# Fitting a minibinder to a mannose-6-phosphate isomerase domain

The chemical problem at this site was to cover a valine-rich face of β-strands while accommodating the charged and polar groups around it. The target was the C-terminal domain of a bacterial type II mannose-6-phosphate isomerase, and the binder was an 84-residue minibinder.

Target: MSTQRTKRVSVVTGNRVCSASQYANKEFRPWGTFQVVDYGKRHQVKRLIVYPGQRLSLQKHFHRAEHWVVVRGTALVTRGEEQVLLTENQSTFVPVGMVHRLENPGKVNLEIVEVQSGIYLEEDDIVRLDDEYGRGDQPAGRS

Starting binder: DDDDFDNIDFSELDEDIDTSAFDESQKKLFKIAERAFKREERNAKNPKELRRAKKFRYIFRRAMKRLVRQLRQEARAARRGGGR

Here is the predicted structure of the unmutated complex.
């Protein structure tokens, strides 16, 4: 821990990815981390790390589509009514409005490249449907 | 912000990207994602799927090109003590 980092945990609000330090910056969540690689009005590129056994919320959004590429590990992907396993080099497309979830069923970190495209990329476009049963009680440490 | 995805020049998808400034994790990420997008293009079942796959690869490659430029700029600044 002798090396200082410029940022440890922060949301890069209003800033585009413009430096290697921002690519190295991690935003921590109970399920893992993400880093914004590039950001514009109509796109965003993120690197996600999902810890073993963890998952993101089941969600949809009305104004953006997403493409996920597995870089390392194994993803269990819910997409509409299907669930599929994706491994390294495999990918999937999530159209606007489709219900989806990303989950790591494995024993090593899952690394994903997520590419977003749409006319509105703000967090208030996300509809979270179920962190098991939607509005049910959630354990401490859930995002 | 110049996110002009209405006028994508898809010939840019054939250009090489010099990733010498990437660390090993970044090189792997680029290699794997680029391969996956190319596979999506090869496997496209109709023109709409093909254009979609090319659009997403273009967005990804544009991000990677920007990252290369940023890494090079930061390396130059570090060698000169910043600001040159």
């Amino acid at each position: 821990m002798s090396t200082q980092r410029t940022k440890r945990v922060s949301v890069v609000t209003g800033n585009r990815v413009c430096s290697a330090s921002q690519y190295a910056n991690k935003e921590f969540r109970p399920w893992g981390t993400f880093q914004v690689v590039d950001y514009g009005k109509r796109h965003q590129v993120k690197r996600l790390i999902v810890y073993p056994g963890q998952r993101l919320s089941l969600q949809k959004h009305f104004h953006r589509a997403e493409h996920w590429v597995v870089v390392r590990g194994t993803a269990l992907v819910t997409r509409g009514e299907e669930q599929v396993l994706l491994t390294e080099n495999q990918s999937t497309f999530v159209p606007v409005g489709m219900v989806h979830r990303l989950e790591n069923p494995g024993k090593v970190n899952l690394e994903i490249v997520e590419v977003q495209s749409g006319i509105y990329l703000e967090e208030d476009d996300i509809v979270r449907l179920d962190d098991e049963y939607g509005r049910g009680d959630q354990p401490a440490g859930r995002s | 912000d110049d996110d002009d995805f209405d006028n994508i020049d898809f010939s840019e998808l054939d250009e090489d990207i010099d990733t010498s400034a990437f660390d090993e994790s970044q090189k792997k990420l680029f290699k794997i994602a680029e391969r996956a997008f190319k596979r999506e293009e090869r496997n496209a079942k109709n023109p709409k799927e093909l254009r979609r796959a090319k659009k997403f690869r273009y967005i990804f490659r544009r991000a990677m090109k920007r990252l290369v430029r940023q890494l090079r700029q930061e390396a130059r600044a570090a060698r000169r003590g910043g600001g040159r």

The binder laid its second and third helices across the strands, with its N-terminal loop at one edge. A script chose the swaps, and each trial was compared with the best design so far, the reference. Nothing was measured: all structures and binding effects were computational predictions.

## The polar rim and the helical faces

Trial 1, R to E at position 35 and E to K at position 40, rendered the binder less potent in the prediction. E35 barely reached target N89, against which the arginine had rested. K40 traded the glutamate's hydrogen bond with target S91 for one to that residue's backbone. Either charge reversal could have been responsible.

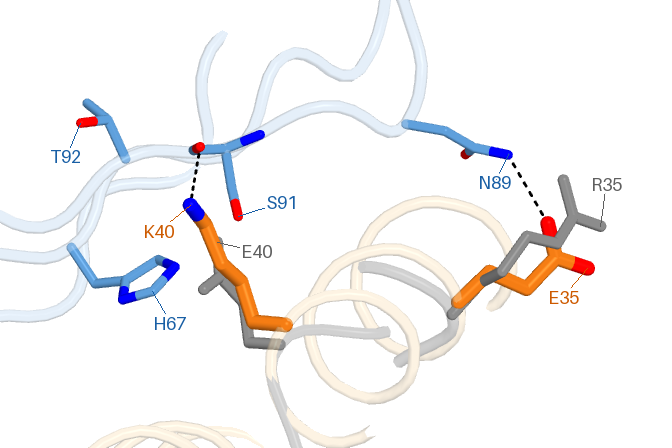
E to K at 40 and R to E at 35 near target H67, N89 and S91, with old side chains gray, new ones orange and target residues blue. Only one of the repeated predictions is pictured each time, with dashes for its possible hydrogen bonds; the discussion ignores those that don't recur across predictions.

In trial 2, the predicted effect of D to E at position 1 and R to T at position 52 was strongly negative. The binder's loop lost its contacts from position 1 to target K41 and from D3 to target R42. T52 still touched target F93, though a short threonine probably covered the ring less well than arginine.

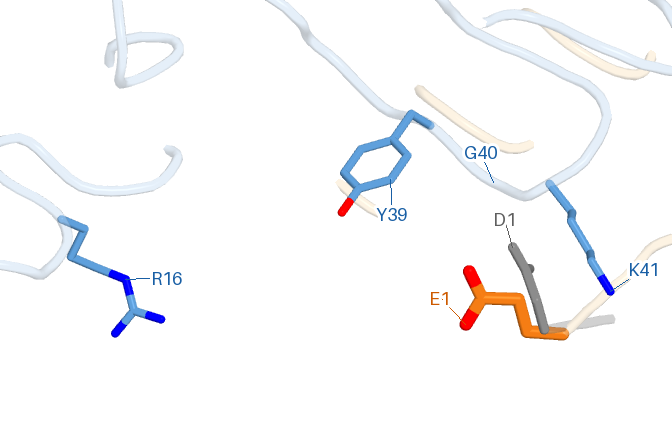
D to E at 1, with target Y39, G40 and K41.

With F to L at position 37 and A to P at position 63, computed affinity fell in trial 3. L37 kept target H67 and V69 but no longer reached V115. P63 added target V37 to the alanine's partners, D38 and V45, but proline lacks the amide hydrogen a helix needs and may have strained helix 3.

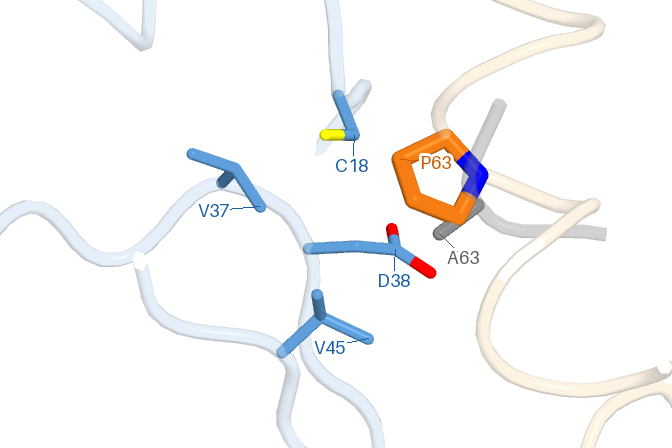
A to P at 63, with target V37, D38 and V45.

Trial 4, L to N at position 29 and I to M at position 59, was predicted to be highly unfavorable. L29 had lain against target R47, V71 and V113, and I59 against H43 and V115. The variant could not be placed reliably, so poorer packing by short asparagine or flexible methionine remained conjecture.

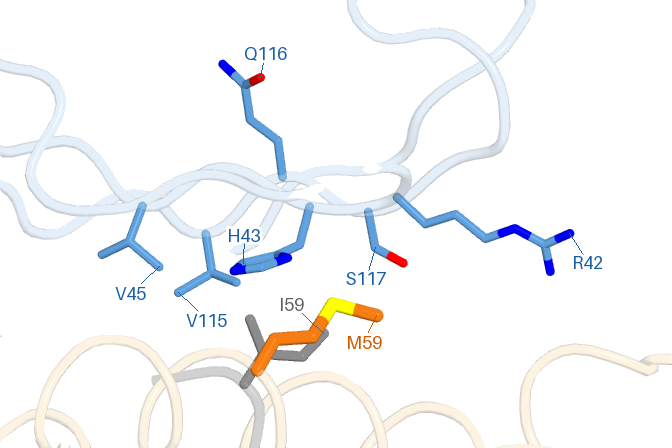
I to M at 59, with target H43, V45 and V115.

Trial 5 changed A to V at positions 33 and 36, and what followed was a predicted enhancement. A33 had only grazed target V69 and V113, whereas V33 settled against both. V36 kept target V69 and added N89. The extra methyl groups probably filled space over the strands. This design became the reference.

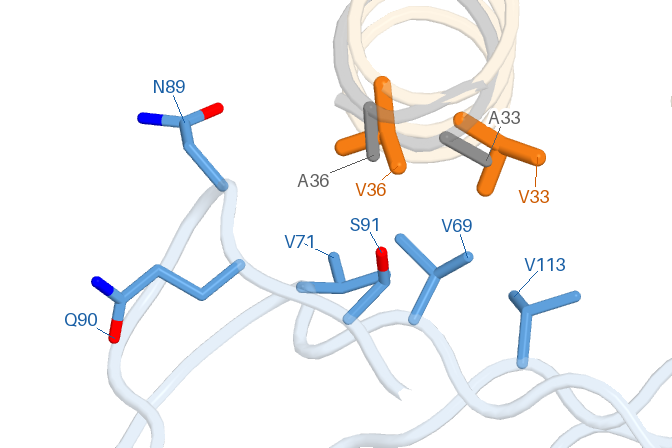
A to V at 33 and 36, with target V69, N89 and V113.

## The N-terminal loop and helix 2

In trial 6, D to L at position 3 and Q to D at position 26 rendered the binder more potent in the model. Position 3 switched from target R42 to H43, and binder D2 picked up target K41. Position 26 stayed marginal, brushing target S21 instead of A20. These contacts did not clearly explain the gain. Both swaps were carried into the new reference.

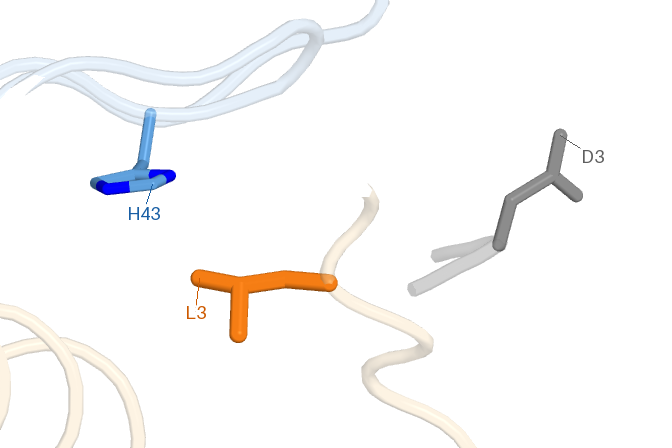
D to L at 3 beside target H43, with the old binder laid onto the new pose.

In trial 7, the computed effect of L to Q at position 29 and E to L at position 74 was neutral, so the reference stayed. Glutamine preserved the leucine's contacts with target R47, V71 and V113 and hydrogen-bonded to R47, perhaps offsetting the cost of its polarity. L74 found target V17, where the glutamate had no steady partner.

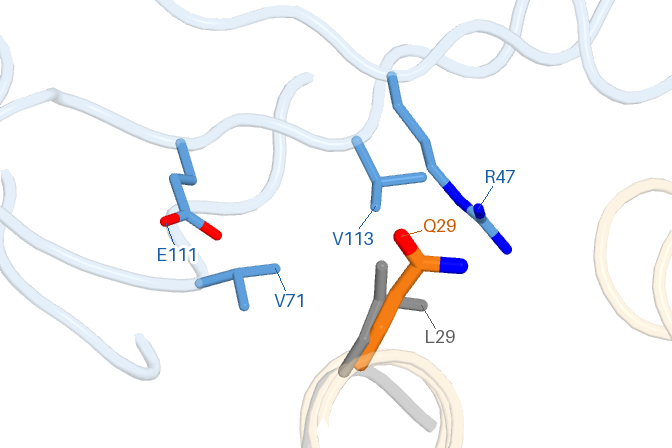
L to Q at 29, with target R47, V71 and V113.

With K to L at position 28 and F to E at position 37, predicted affinity fell sharply in trial 8. The salt bridge from K28 to target E88 vanished, and E37 gave up the ring's hold on target H67, V69 and V115. The pose shifted, and binder F56 left target E66, F93 and S117. A carboxylate was probably ill suited to those valines, though the lost bridge may also have mattered.

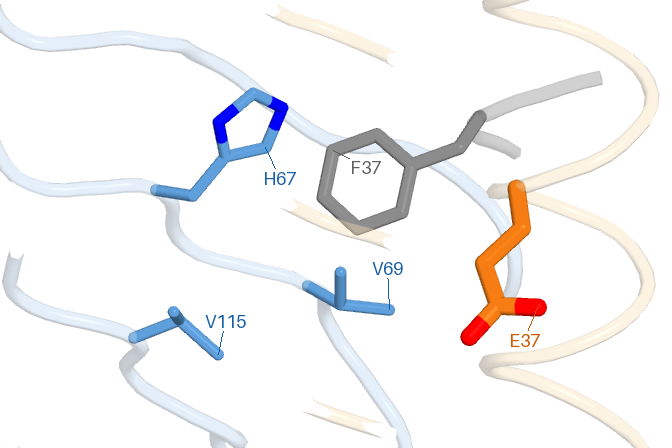
F to E at 37, with target H67, V69 and V115.

## Helix 3 and the flanking contacts

Trial 9, I to W at position 59 and A to K at position 63, was very unfavorable for modelled binding. No trustworthy pose emerged. The original residues had sat against target H43 and V115, and D38 and V45, respectively, so crowding by the larger side chains was a plausible cause.

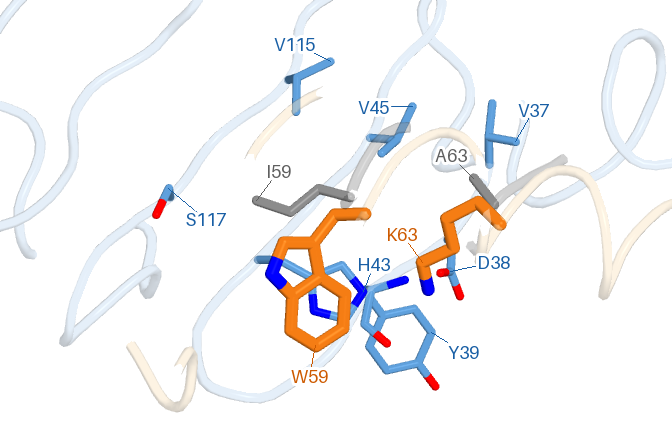
I to W at 59 and A to K at 63 near target D38, H43, V45 and V115, with the variant laid onto the earlier design's pose.

Trial 10 changed D to N at position 2 and D to R at position 26, and a large predicted impairment followed. N2 only skimmed target K41 and R42, whereas D2 had leaned on K41. R26 reached target Q22, in place of a faint touch on S21. Removing negative charge may have hurt, particularly beside those basic residues, but the contacts did not account for so large a loss.

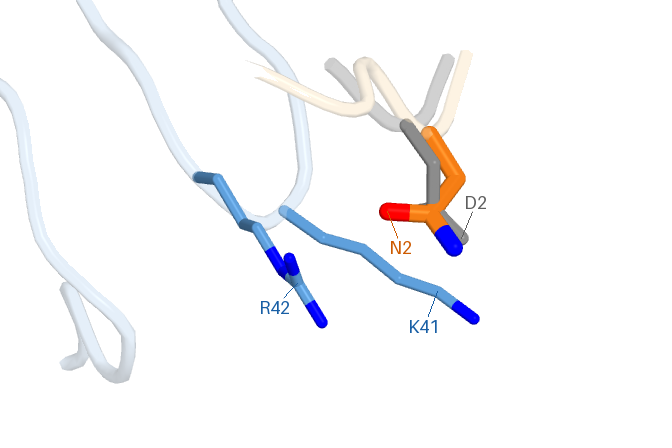
D to N at 2, with target K41 and R42.

In trial 11, R to T at position 35 and R to W at position 52 left predicted potency about the same. T35 lost the arginine's hydrogen bond to target N89. W52 kept target F93 and spread onto A65 and S117, while binder K55 and F56 lost S117. Gains and losses may have cancelled.

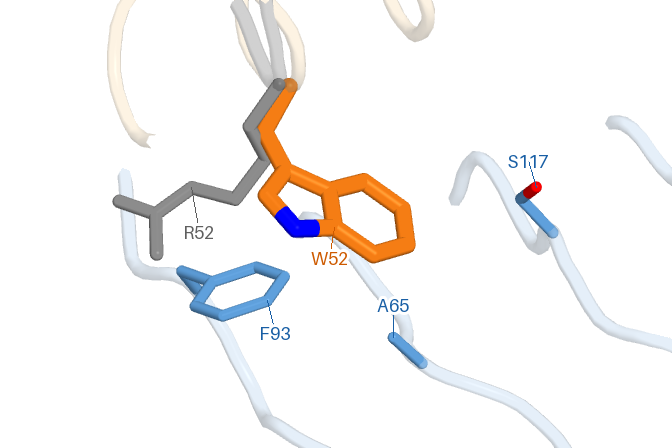
R to W at 52, with target A65, F93 and S117.

## The chain ends and the edges of the sheet

In trial 12, the modelled effect of D to E at position 2 and L to D at position 3 was neutral. E2 let go of target K41. D3, replacing the leucine's packing on target H43, hydrogen-bonded to H43 and to the backbone of K41 and R42. The restored aspartate may have taken over from position 2.

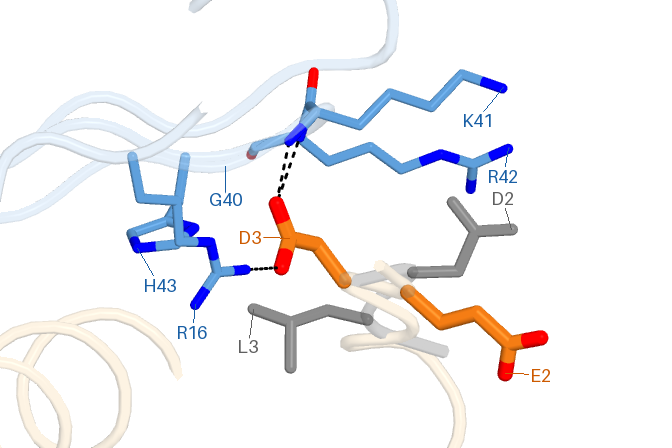
L to D at 3 and D to E at 2, with target K41, R42 and H43.

With L to H at position 3 and R to Y at position 84, computed affinity stayed about where it was in trial 13. H3 lost target H43, but binder F5 took it up, and neither residue at 84 engaged the target. The leucine therefore looked dispensable.

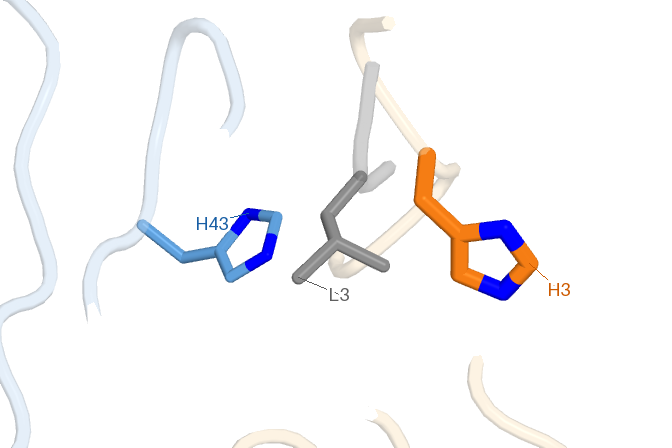
L to H at 3, with target H43.

Trial 14, L to Q at position 29 and R to N at position 84, was predicted to be neutral. Glutamine again hydrogen-bonded to target R47 and retained the leucine's contacts with V71 and V113, while position 84 stayed free. Unlike the shorter asparagine of trial 4, it may have been long enough to serve both surfaces.

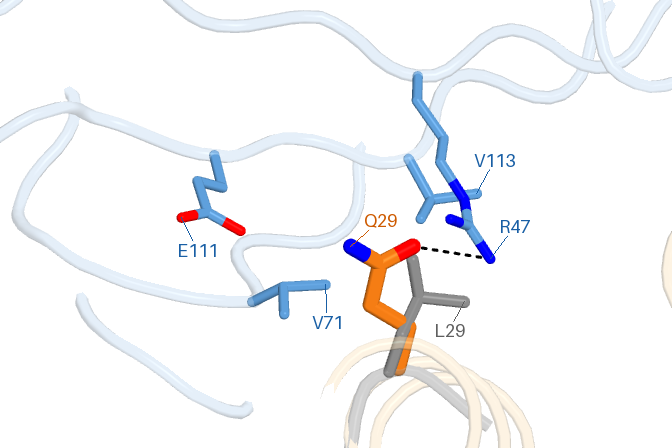
L to Q at 29, with target R47, V71, E111 and V113.

Trial 15 changed D to F at position 1 and R to Y at position 84, with no net effect predicted. D1 had scarcely touched target H43, and neither new ring found a lasting partner. This tolerance at position 1 pointed tentatively to T52 as the liability in trial 2.

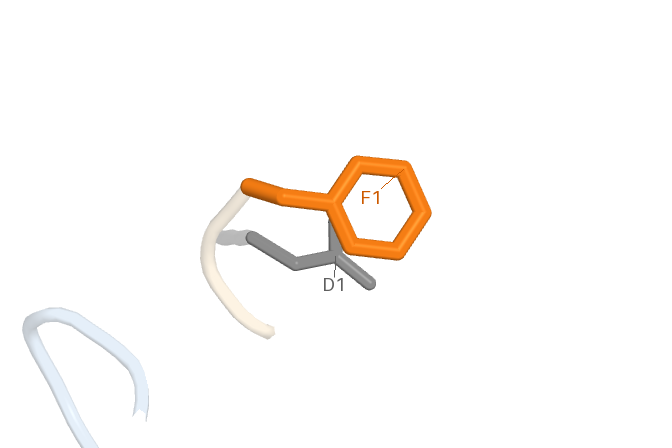
D to F at 1, with no target residue close enough to be drawn.

In trial 16, E to D at position 40 and R to Q at position 84 rendered the binder neither more nor less potent in the prediction. The shorter acid kept the hydrogen bond to target H67 and lost the one to S91, which was apparently expendable. Position 84 remained out of contact.

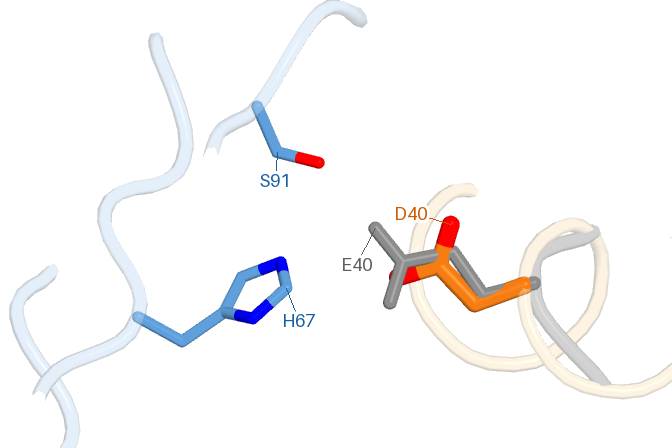
E to D at 40, with target H67 and S91.

In trial 17, the predicted effect of A to H at position 63 and E to P at position 74 was negative. H63 kept target D38 and V45 and added packing and a backbone hydrogen bond with V37. Neither residue at 74 held the target. The contacts did not explain the loss, though bulk at 63 or proline in the helix might have.

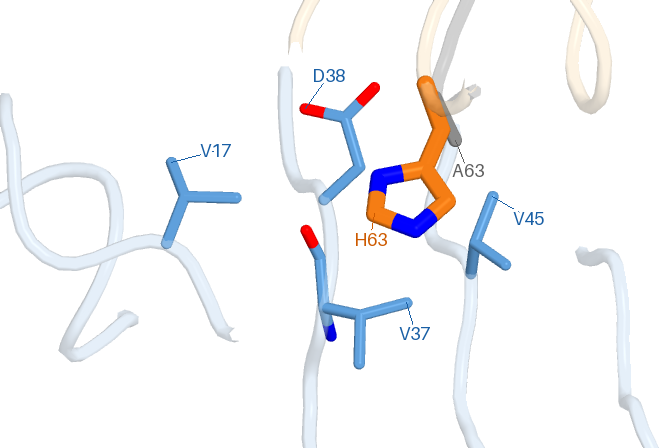
A to H at 63, with target V37, D38 and V45.

## The interface as a whole

The best design came from trial 6 and combined V33 and V36 with L3 and D26. It was predicted to bind far better than the start, with a confidently modelled interface.

Final binder: DDLDFDNIDFSELDEDIDTSAFDESDKKLFKIVERVFKREERNAKNPKELRRAKKFRYIFRRAMKRLVRQLRQEARAARRGGGR

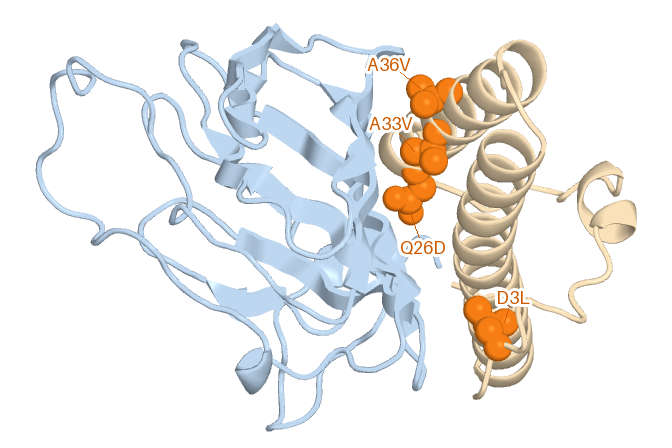
The final complex, with the target pale blue, the binder pale orange and side chains that differ from the start as orange spheres.

Because swaps came in pairs, preferences at single positions remained inferences. The predictions favored a fitted nonpolar core: valines at binder positions 33 and 36 over target V69, phenylalanine at 37 reaching target V115, isoleucine at 59 and small alanine at 63. Binder I32, F56 and F60 also packed against the target but were never varied.

At the rim, they favored leucine or glutamine at binder position 29, a large side chain at 52 over target F93, and an acid at 40 beside target H67. They also supported keeping an acid in the loop near target K41 and, less certainly, D26 and the bridge from K28 to target E88. Binder positions 1, 3 and 84 were permissive. The changes to avoid were those that accompanied predicted losses, chiefly a smaller or charged residue at 37, bulk at 59 or 63, proline in helix 3, and reversed charge at 26 or 40.